# A nanobody against the strands and helices of an ATP-cone domain

A glutamate sits on a β-strand near the start of the target, an ATP-cone domain-containing protein from the Patescibacteria group, and the starting nanobody lays a stretch of CDR3 against it. Nearby are lysine-bearing loops and a largely nonpolar helix face, which meets CDR1 and CDR2.

The target sequence: MYKVEKKDGTLEDFDRGKIINGAARAGASPEEAEKIADAIETWLPTAAKDNVVNSMVIRTKGLEVFRSLNPEAAAKFESYKKPEA

The starting nanobody: QVQLQESGGGLVQPGGSLRLSCAASGRTSSDYFMGWFRQAPGKGREFVASIYSPGGYTDYTDSVKGRFTISRDNAKNTMYLQMNNLKPEDTATYYCARTDPAGVSYRASGYDHWGQGTQVTVSS

Folding the sequences together gives this model.
Amino acid sequence: MYKVEKKDGTLEDFDRGKIINGAARAGASPEEAEKIADAIETWLPTAAKDNVVNSMVIRTKGLEVFRSLNPEAAAKFESYKKPEA
Amino acid sequence: QVQLQESGGGLVQPGGSLRLSCAASGRTSSDYFMGWFRQAPGKGREFVASIYSPGGYTDYTDSVKGRFTISRDNAKNTMYLQMNNLKPEDTATYYCARTDPAGVSYRASGYDHWGQGTQVTVSS
């Protein structure tokens, strides 16, 4: 079972439902949301260290897939929170 | 092969400021964390701050929030740690580190490349 390293340093179980819900809120279709979640799950073994992966790493991968499927919704999702430099 | 070199450490009075630099060389992955860790004598390496590329997302340990700022100059392939309002408890050897692949940000064991360290001493 993969764990997600959260911004506050805590670990949570990986939950594909959260990916689907987040994509849907940004305007992804149900089919698009499932494809994003599938891509992330397939990729997790290559990114995780001791079965742990940071939430920003998941977000980066998810955005990459989101842009390939629905560029407008992905841009909207990305615009909600700007990273601090 | 990634190489990291810290600079900018030194002796400073309480309340003073220092700016640490971490020059990187070698190949660059598409996404990664760079981070600062510090180690006081007899203690383990403590997470101080991290910055994620792409996007520039930053995180800090609680004891340095509001005082330290991590930043990156992509053109120079250099990471910085601006340390303001320094306190005696900030005294440590400071290490820069980089993940390959990204993976995790807070755990020293998740960082793959390390500098040699630079000493910061805050005298009271």

All structures and binding effects here are inferred by computation, not observed. Numbering is sequential along each chain and follows no antibody scheme. Target residues are labelled as such, and all others belong to the binder. Each step is compared with the baseline, the best design up to that point.

## The CDR2 tyrosines and the CDR3 backbone

Step 1 is Tyr52Ala, and with it the binder is predicted to hold the target far less avidly. In CDR2, Tyr52 lies across target Met56, Val57 and Thr60 and hydrogen bonds to the threonine. The alanine variant cannot be placed reliably, presumably because a methyl group leaves that helix face uncovered. We keep the tyrosine.

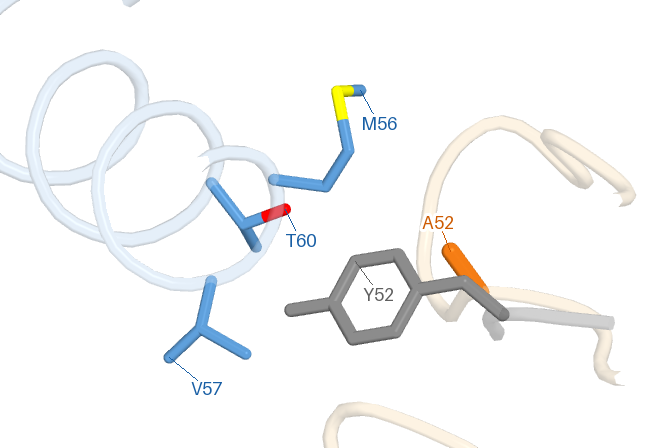
Tyr52Ala beside target Met56, Val57 and Thr60, with the old side chain gray, the new one orange and target residues blue. Only one of the repeated predictions is pictured each time, with dashes for its possible hydrogen bonds; only those that persist from model to model count as bonds in the text.

What Tyr52Asn/Tyr57Ile/Gly103Asp does in step 2, basically, is cut predicted binding sharply. It removes the ring at 52, replaces the one resting on target Met56, and puts a charge on a CDR3 glycine whose backbone pairs with that of target Asn54. No trustworthy complex emerges, and any of the three could be responsible.

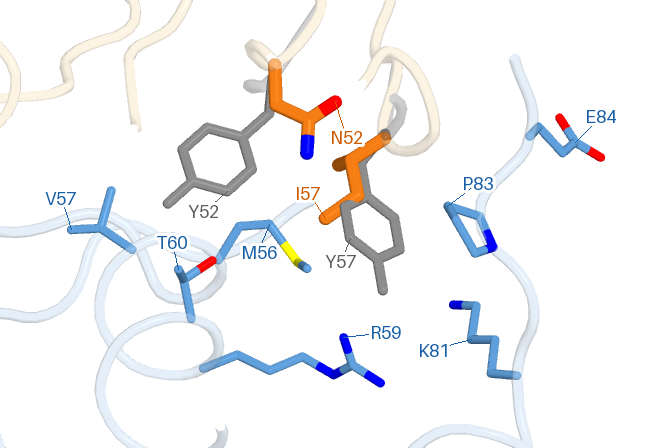
Tyr57Ile and Tyr52Asn, overlaid on the earlier pose near target Met56, Val57 and Thr60.

Carrying Asp100Leu/Gly103Asp/Tyr106Gly in step 3, the binder is severely impaired in modelled binding relative to the baseline. Asp100 only grazes target Lys49, but Tyr106 lies against target Glu5, Lys7 and Gly9, a surface that glycine cannot cover. Its loss is confounded with the other mutations, and again there is no dependable structure to inspect. The starting design remains the baseline.

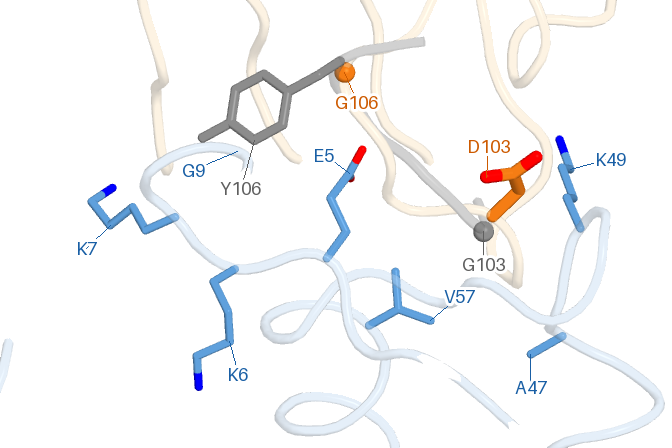
Tyr106Gly and Gly103Asp, overlaid on the earlier pose near target Glu5, Lys7, Gly9, Ala47 and Lys49.

## Around target Asp50 and Thr60

With Val104Tyr, step 4, the binder is expected to bind more avidly. The CDR3 valine touches target Glu5 and Val52. Tyrosine keeps those contacts, reaches target Lys49 and hydrogen bonds to target Asp50, so its length and polar tip probably both help.

Its neighbours adjust too. Pro101 and the Gly103 backbone engage target Ala47, and Ser109 replaces Pro101 in a backbone hydrogen bond to target Lys49. Tyr52 gives up its contact with target Met56 and its hydrogen bond to target Thr60. This becomes the baseline.

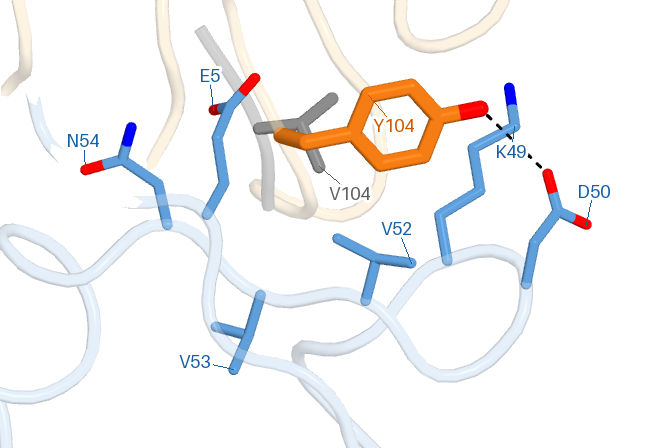
Val104Tyr among target Glu5, Lys49, Asp50 and Val52.

In step 5, what Pro54Val does is boost computed binding. Either residue at this CDR2 position rests on target Thr60, and the only new contact is remote, between Tyr104 and target Asp50. The contacts do not really explain the gain, though freeing the backbone from the proline ring might let the loop settle. Val54 is carried forward.

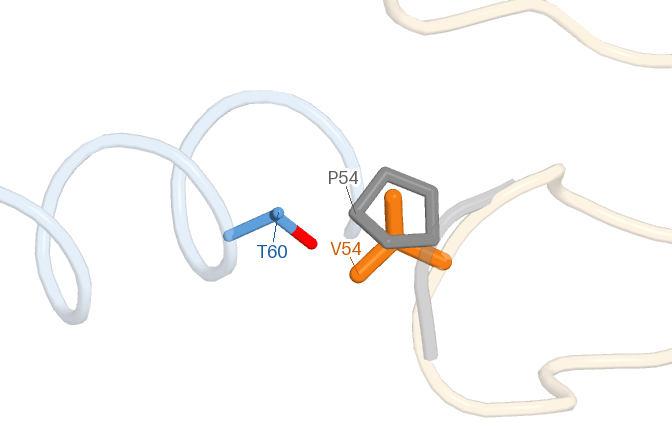
Pro54Val next to target Thr60.

## The Lys7 loop and the helix face of the target

Carrying Gly56Ser/Tyr106Arg/Gly110Ala, the step 6 binder falls below the baseline in predicted binding. Arg106 retains the backbone hydrogen bond to target Glu5 but loses touch with target Lys7, plausibly an unwelcome neighbour for another positive charge. Ser56 merely brushes the target's C-terminal tail, while Ala110 and Pro101 take over from Ser109 in bonding to target Lys49. None of the three is kept.

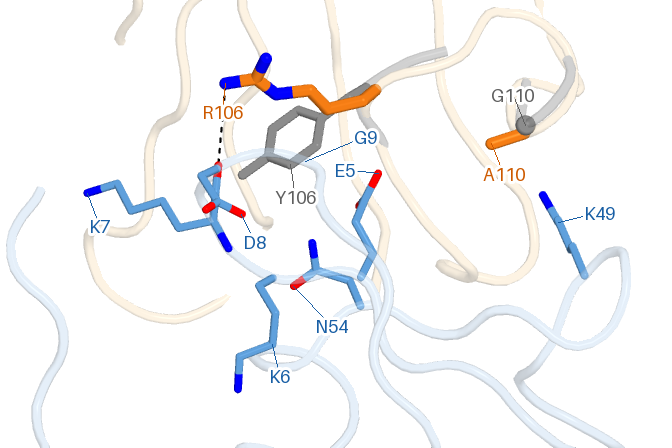
Tyr106Arg and Gly110Ala with target Glu5, Lys7, Gly9 and Lys49.

With Tyr57Asp in step 7, the modelled binder holds on far less avidly. Like the tyrosine, the aspartate touches target Met56, and it adds a salt bridge to target Lys82. Over in CDR3, however, Tyr104 stops packing against target Asp50, and the hydrogen bonds from the Ser105 side chain to target Glu5 and from Ser109 to target Lys49 disappear. The new ion pair apparently does not cover the cost in this background, and the baseline stands.

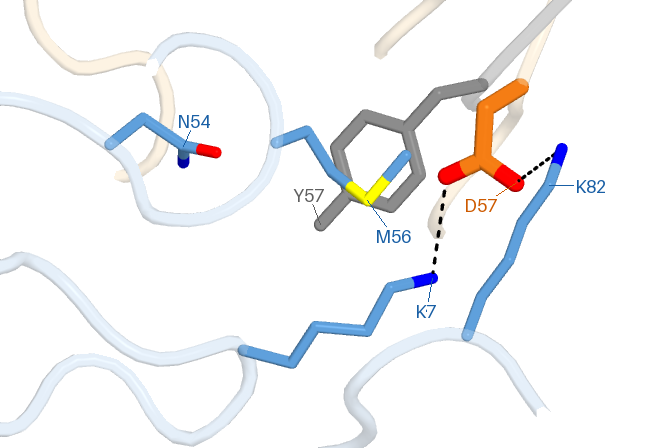
Tyr57Asp near target Lys7, Met56 and Lys82.

The basic effect of Ala102Pro, step 8, is to reduce predicted binding. Proline keeps the alanine's contact with target Val57 and adds target Ala47. Yet Tyr104 again loses its packing against target Asp50, and Ser109 its bond to target Lys49, perhaps because a stiffer CDR3 shifts them. The variant is set aside.

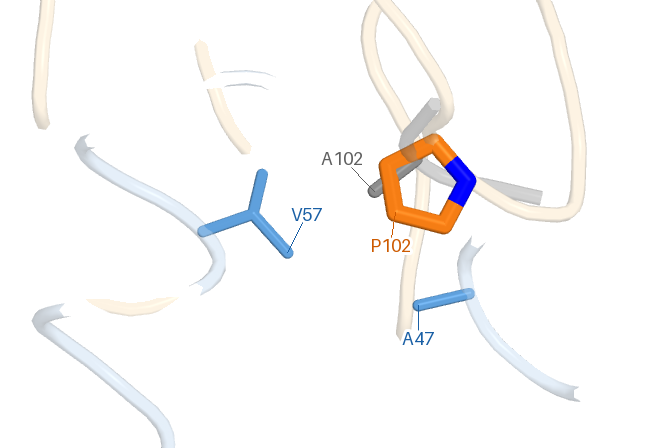
Ala102Pro with target Ala47 and Val57.

Carrying Tyr57Asp/Asp59Asn/Tyr106Leu in step 9, the binder is improved in computed binding. Asp57 now forms salt bridges with target Lys7 as well as target Lys82. Where Asp59 hardly reaches target Lys7, Asn59 hydrogen bonds to its backbone, and Thr58 bonds to the same lysine. Leu106 contacts only target Glu5, but Arg107 gains a salt bridge to that glutamate and a hydrogen bond to the backbone of target Gly9.

So a mutation that is costly alone can belong to a favorable set. Neutralizing position 59 may let Asp57 pair with the lysine, though nothing isolates that effect. All three enter the baseline.

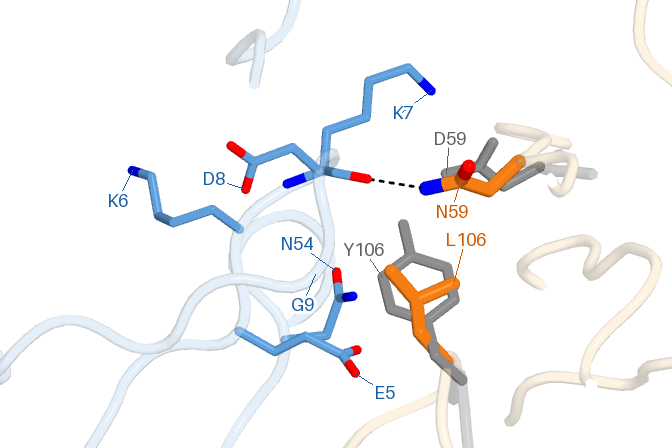
Tyr106Leu and Asp59Asn beside target Glu5, Lys7 and Gly9.

## The surface around target Val57 and Ala47

With Phe33Ser/Tyr52Phe/Asp112Ile, step 10, we expect much less avid binding. In CDR1, Phe33 covers target Asn54 and Val57, whereas serine makes no lasting contact. Phe52 holds target Met56 but leaves target Val57 and Thr60, and Ile112 cannot make the aspartate's salt bridge to target Lys49. Asp100 takes up that lysine and Tyr104 finds extra packing, apparently without making up the difference. We discard the set.

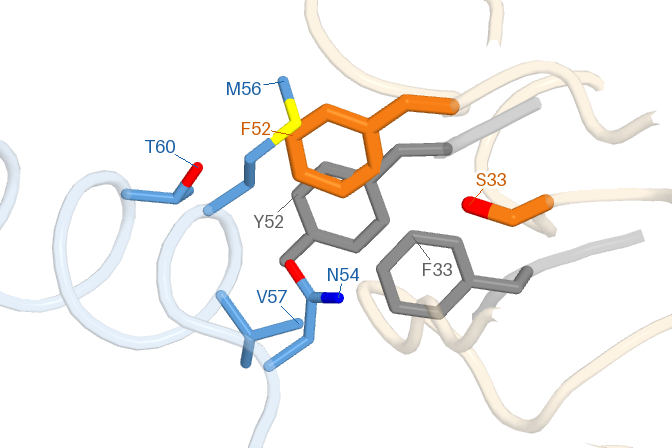
Tyr52Phe and Phe33Ser facing target Asn54, Met56, Val57 and Thr60.

What Val54Ala/Ala102Tyr/Tyr104Met does in step 11 is lower predicted binding steeply. Tyr102 reaches beyond target Val57 to target Trp43 and Ala47, but Ala54 scarcely meets target Thr60, and Met104, with no hydroxyl, loses target Asp50. The salt bridge from Asp57 to target Lys7 also goes, as does the Pro101 contact with target Ala47. More surface at one position seems a poor trade for these losses, and the baseline is unchanged.

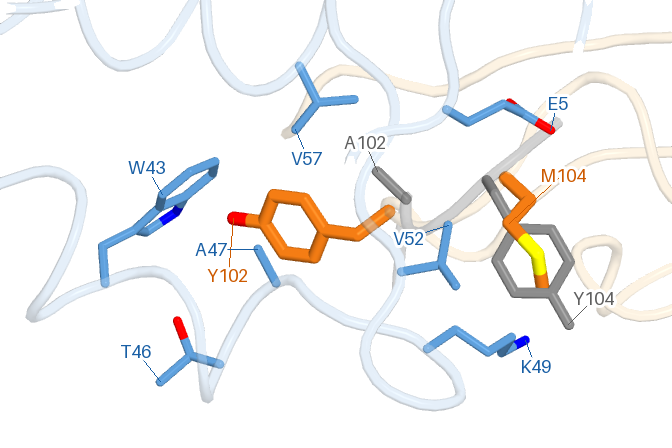
Tyr104Met and Ala102Tyr among target Trp43, Ala47, Lys49, Val52 and Val57.

Carrying Tyr52Trp/Gly103Arg/Leu106Trp in step 12, the binder is greatly impaired in modelled binding. All three add bulk, and no convincing arrangement with the target results. The Gly103 backbone pairs with those of target Ala47 and Asn54, so an arginine there probably has little room, though either tryptophan could also interfere. These are dropped.

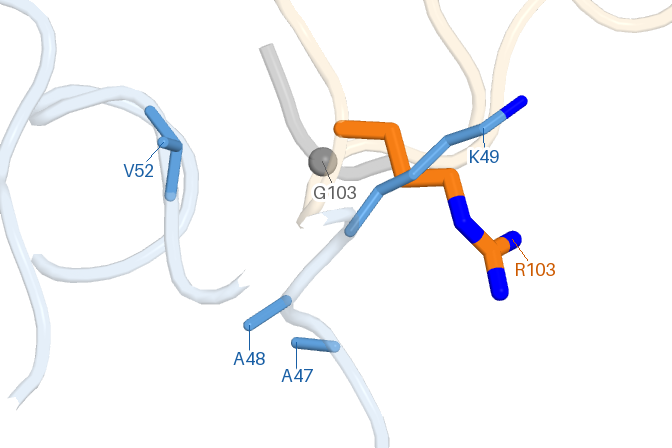
Gly103Arg, overlaid on the earlier pose near target Ala47, Ala48, Lys49 and Val52.

## CDR3 and its neighbours along the target's Glu5 strand

With Ala102Pro/Ser105Ala/Leu106Tyr, step 13, the binder is predicted to bind more avidly. The restored Tyr106 stays on target Glu5, regains target Lys7 and now hydrogen bonds to target Asn54. Ala105 gives up the serine's side-chain bonds to target Glu5 and Asn54 but keeps its backbone bond, so the tyrosine may be filling a place that the serine vacates. Pro102, unfavorable alone in step 8, again adds target Ala47, and Asn59 settles against target Lys7. The credit belongs to the set, which becomes the baseline.

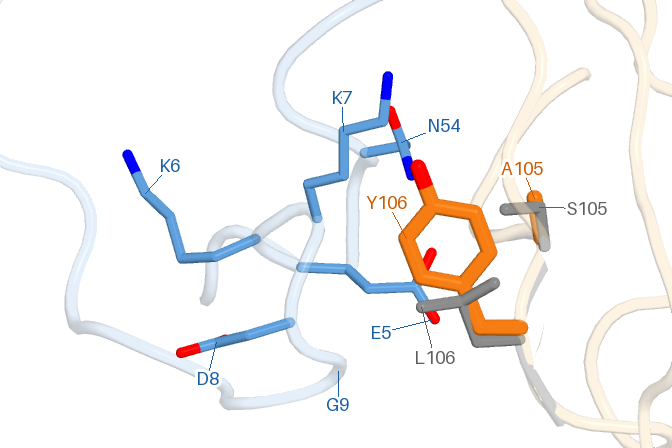
Leu106Tyr and Ser105Ala with target Glu5, Lys7 and Asn54.

What Tyr106Val does in step 14, essentially, is weaken computed binding. Valine touches target Glu5 and Gly9, but it loses target Lys7 and has no hydroxyl for target Asn54. Asp57 and Thr58 lose their bonds to that lysine too, suggesting that the ring helps position it for CDR2. Tyr106 stays.

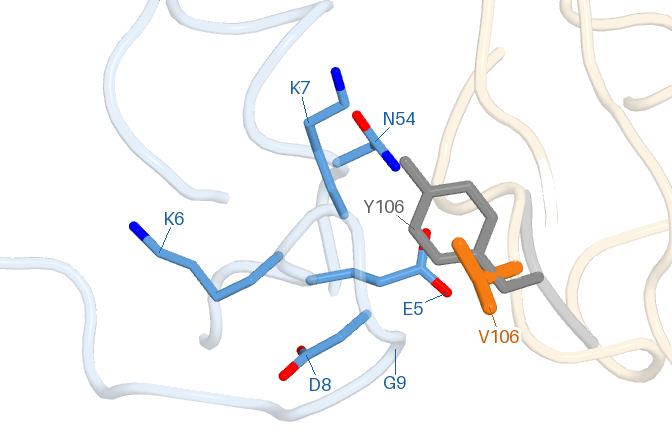
Tyr106Val beside target Glu5, Lys7, Gly9 and Asn54.

Carrying Gly103Pro, the step 15 binder is far behind the baseline in predicted binding. Proline lacks an amide hydrogen and restricts backbone angles, which probably disrupts the glycine's pairing with target Ala47 and Asn54. There is no reliable complex in which to check this, and the glycine is retained.

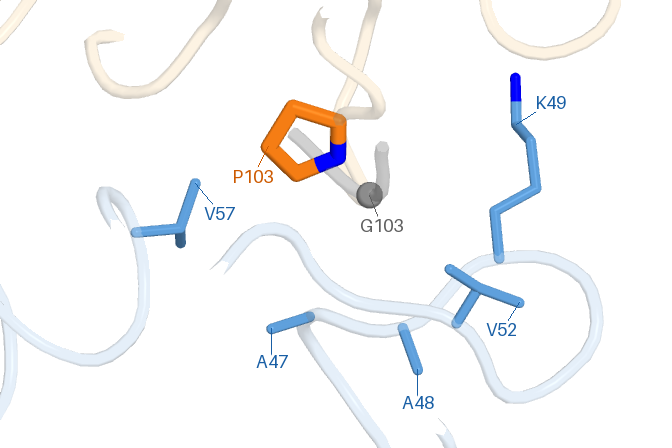
Gly103Pro, overlaid on the earlier pose near target Ala47, Lys49, Val52 and Val57.

With Tyr104Val in step 16, the binder is computed to bind less avidly. Valine holds only target Val52, leaving target Glu5, Lys49 and Asp50. Pro101 moves from target Ala47 back to target Lys49, and Asn59 lets go of target Lys7, although Tyr52 recovers its hydrogen bond to target Thr60. This reversal supports step 4 in a different background, so we keep Tyr104.

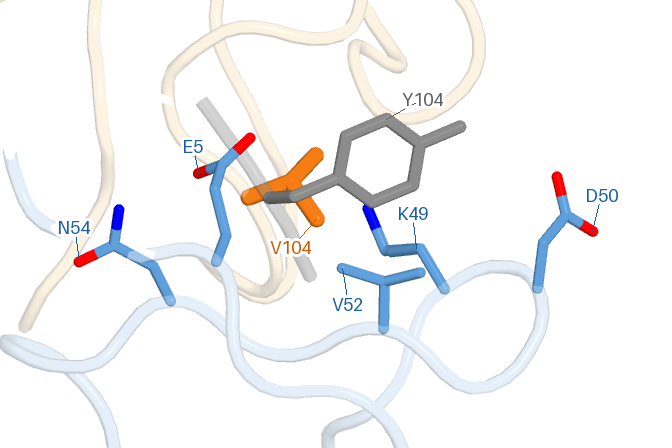
Tyr104Val among target Glu5, Lys49, Asp50 and Val52.

The effect of Tyr106Lys, step 17, is a large drop in predicted binding. Lysine still lies along target Glu5 and bonds to the backbone of target Lys7, but the ring's packing on that residue and its bond to target Asn54 are gone. Valine loses these as well at less cost, so positive charge beside a target lysine may be an added penalty. The baseline holds.

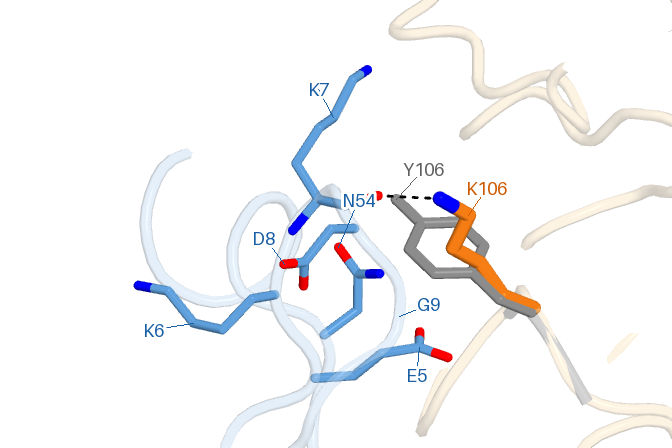
Tyr106Lys near target Glu5, Lys7 and Asn54.

Carrying Tyr52Phe/Asn59Arg/Tyr106Arg in step 18, the binder is heavily impaired in expected binding. Phe52 keeps the tyrosine's helix contacts, but Arg59 only skims target Lys7, which the asparagine holds. Arg106 reaches target Asp8 and the backbone of target Lys7 while losing target Asn54, and Arg107 loses its bonds to target Glu5 and Gly9. Crowded positive charge is a plausible cause, although the mutations cannot be separated. The set is rejected.

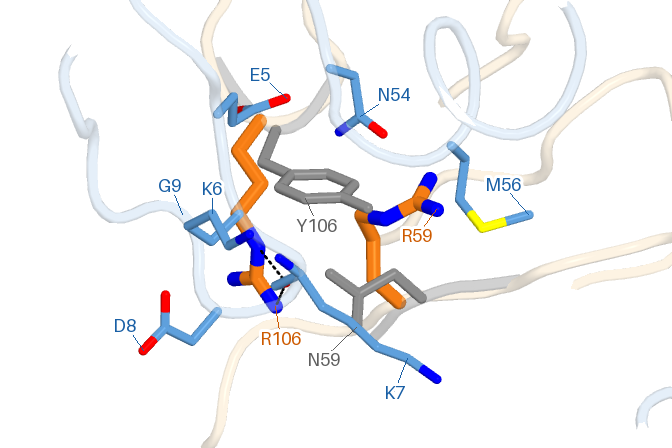
Tyr106Arg and Asn59Arg with target Glu5, Lys7, Asp8, Asn54 and Met56.

## The interface as a whole

The best design is that of step 13, which differs from the start by Pro54Val/Tyr57Asp/Asp59Asn/Ala102Pro/Val104Tyr/Ser105Ala. It is predicted to bind far better than the starting nanobody, through a confidently modelled interface.

Its sequence: QVQLQESGGGLVQPGGSLRLSCAASGRTSSDYFMGWFRQAPGKGREFVASIYSVGGDTNYTDSVKGRFTISRDNAKNTMYLQMNNLKPEDTATYYCARTDPPGYAYRASGYDHWGQGTQVTVSS

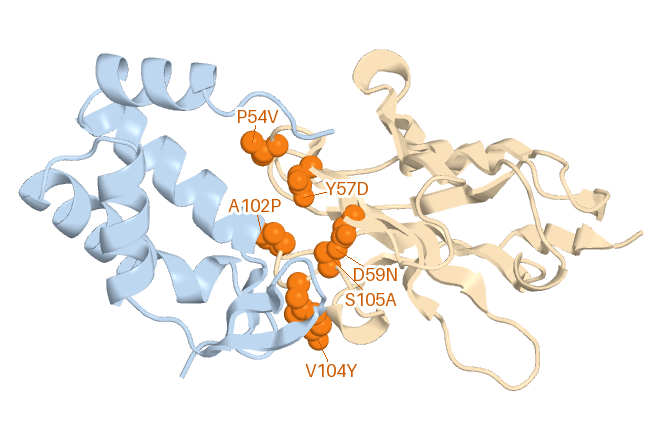
The final complex, with the target pale blue, the binder pale orange and the side chains that differ from the start as orange spheres.

The predictions favor a CDR3 that bonds to the target through its backbone, with glycine at 103 against target Ala47 and Asn54, and residues 105 and 106 along target Glu5. Single mutations support tyrosine at 104, reaching target Asp50, and in the final background at 106, spanning target Lys7 and Asn54. On the helix face, the favored design keeps aromatic Phe33 and Tyr52 and sets valine at 54 against target Thr60.

Around the rim, the models favor complementary polar groups: Asp57 and Asn59 at target Lys7, Arg107 at target Glu5 and Asp112 at target Lys49. Asp57, which also lies near the like charge of target Glu84, and Pro102 appear in improvements only alongside other mutations, so neither should be transplanted alone. The predictions argue against stripping the ring from 52, replacing Gly103, shrinking the CDR3 tyrosines to valine, or adding positive charge beside target Lys7.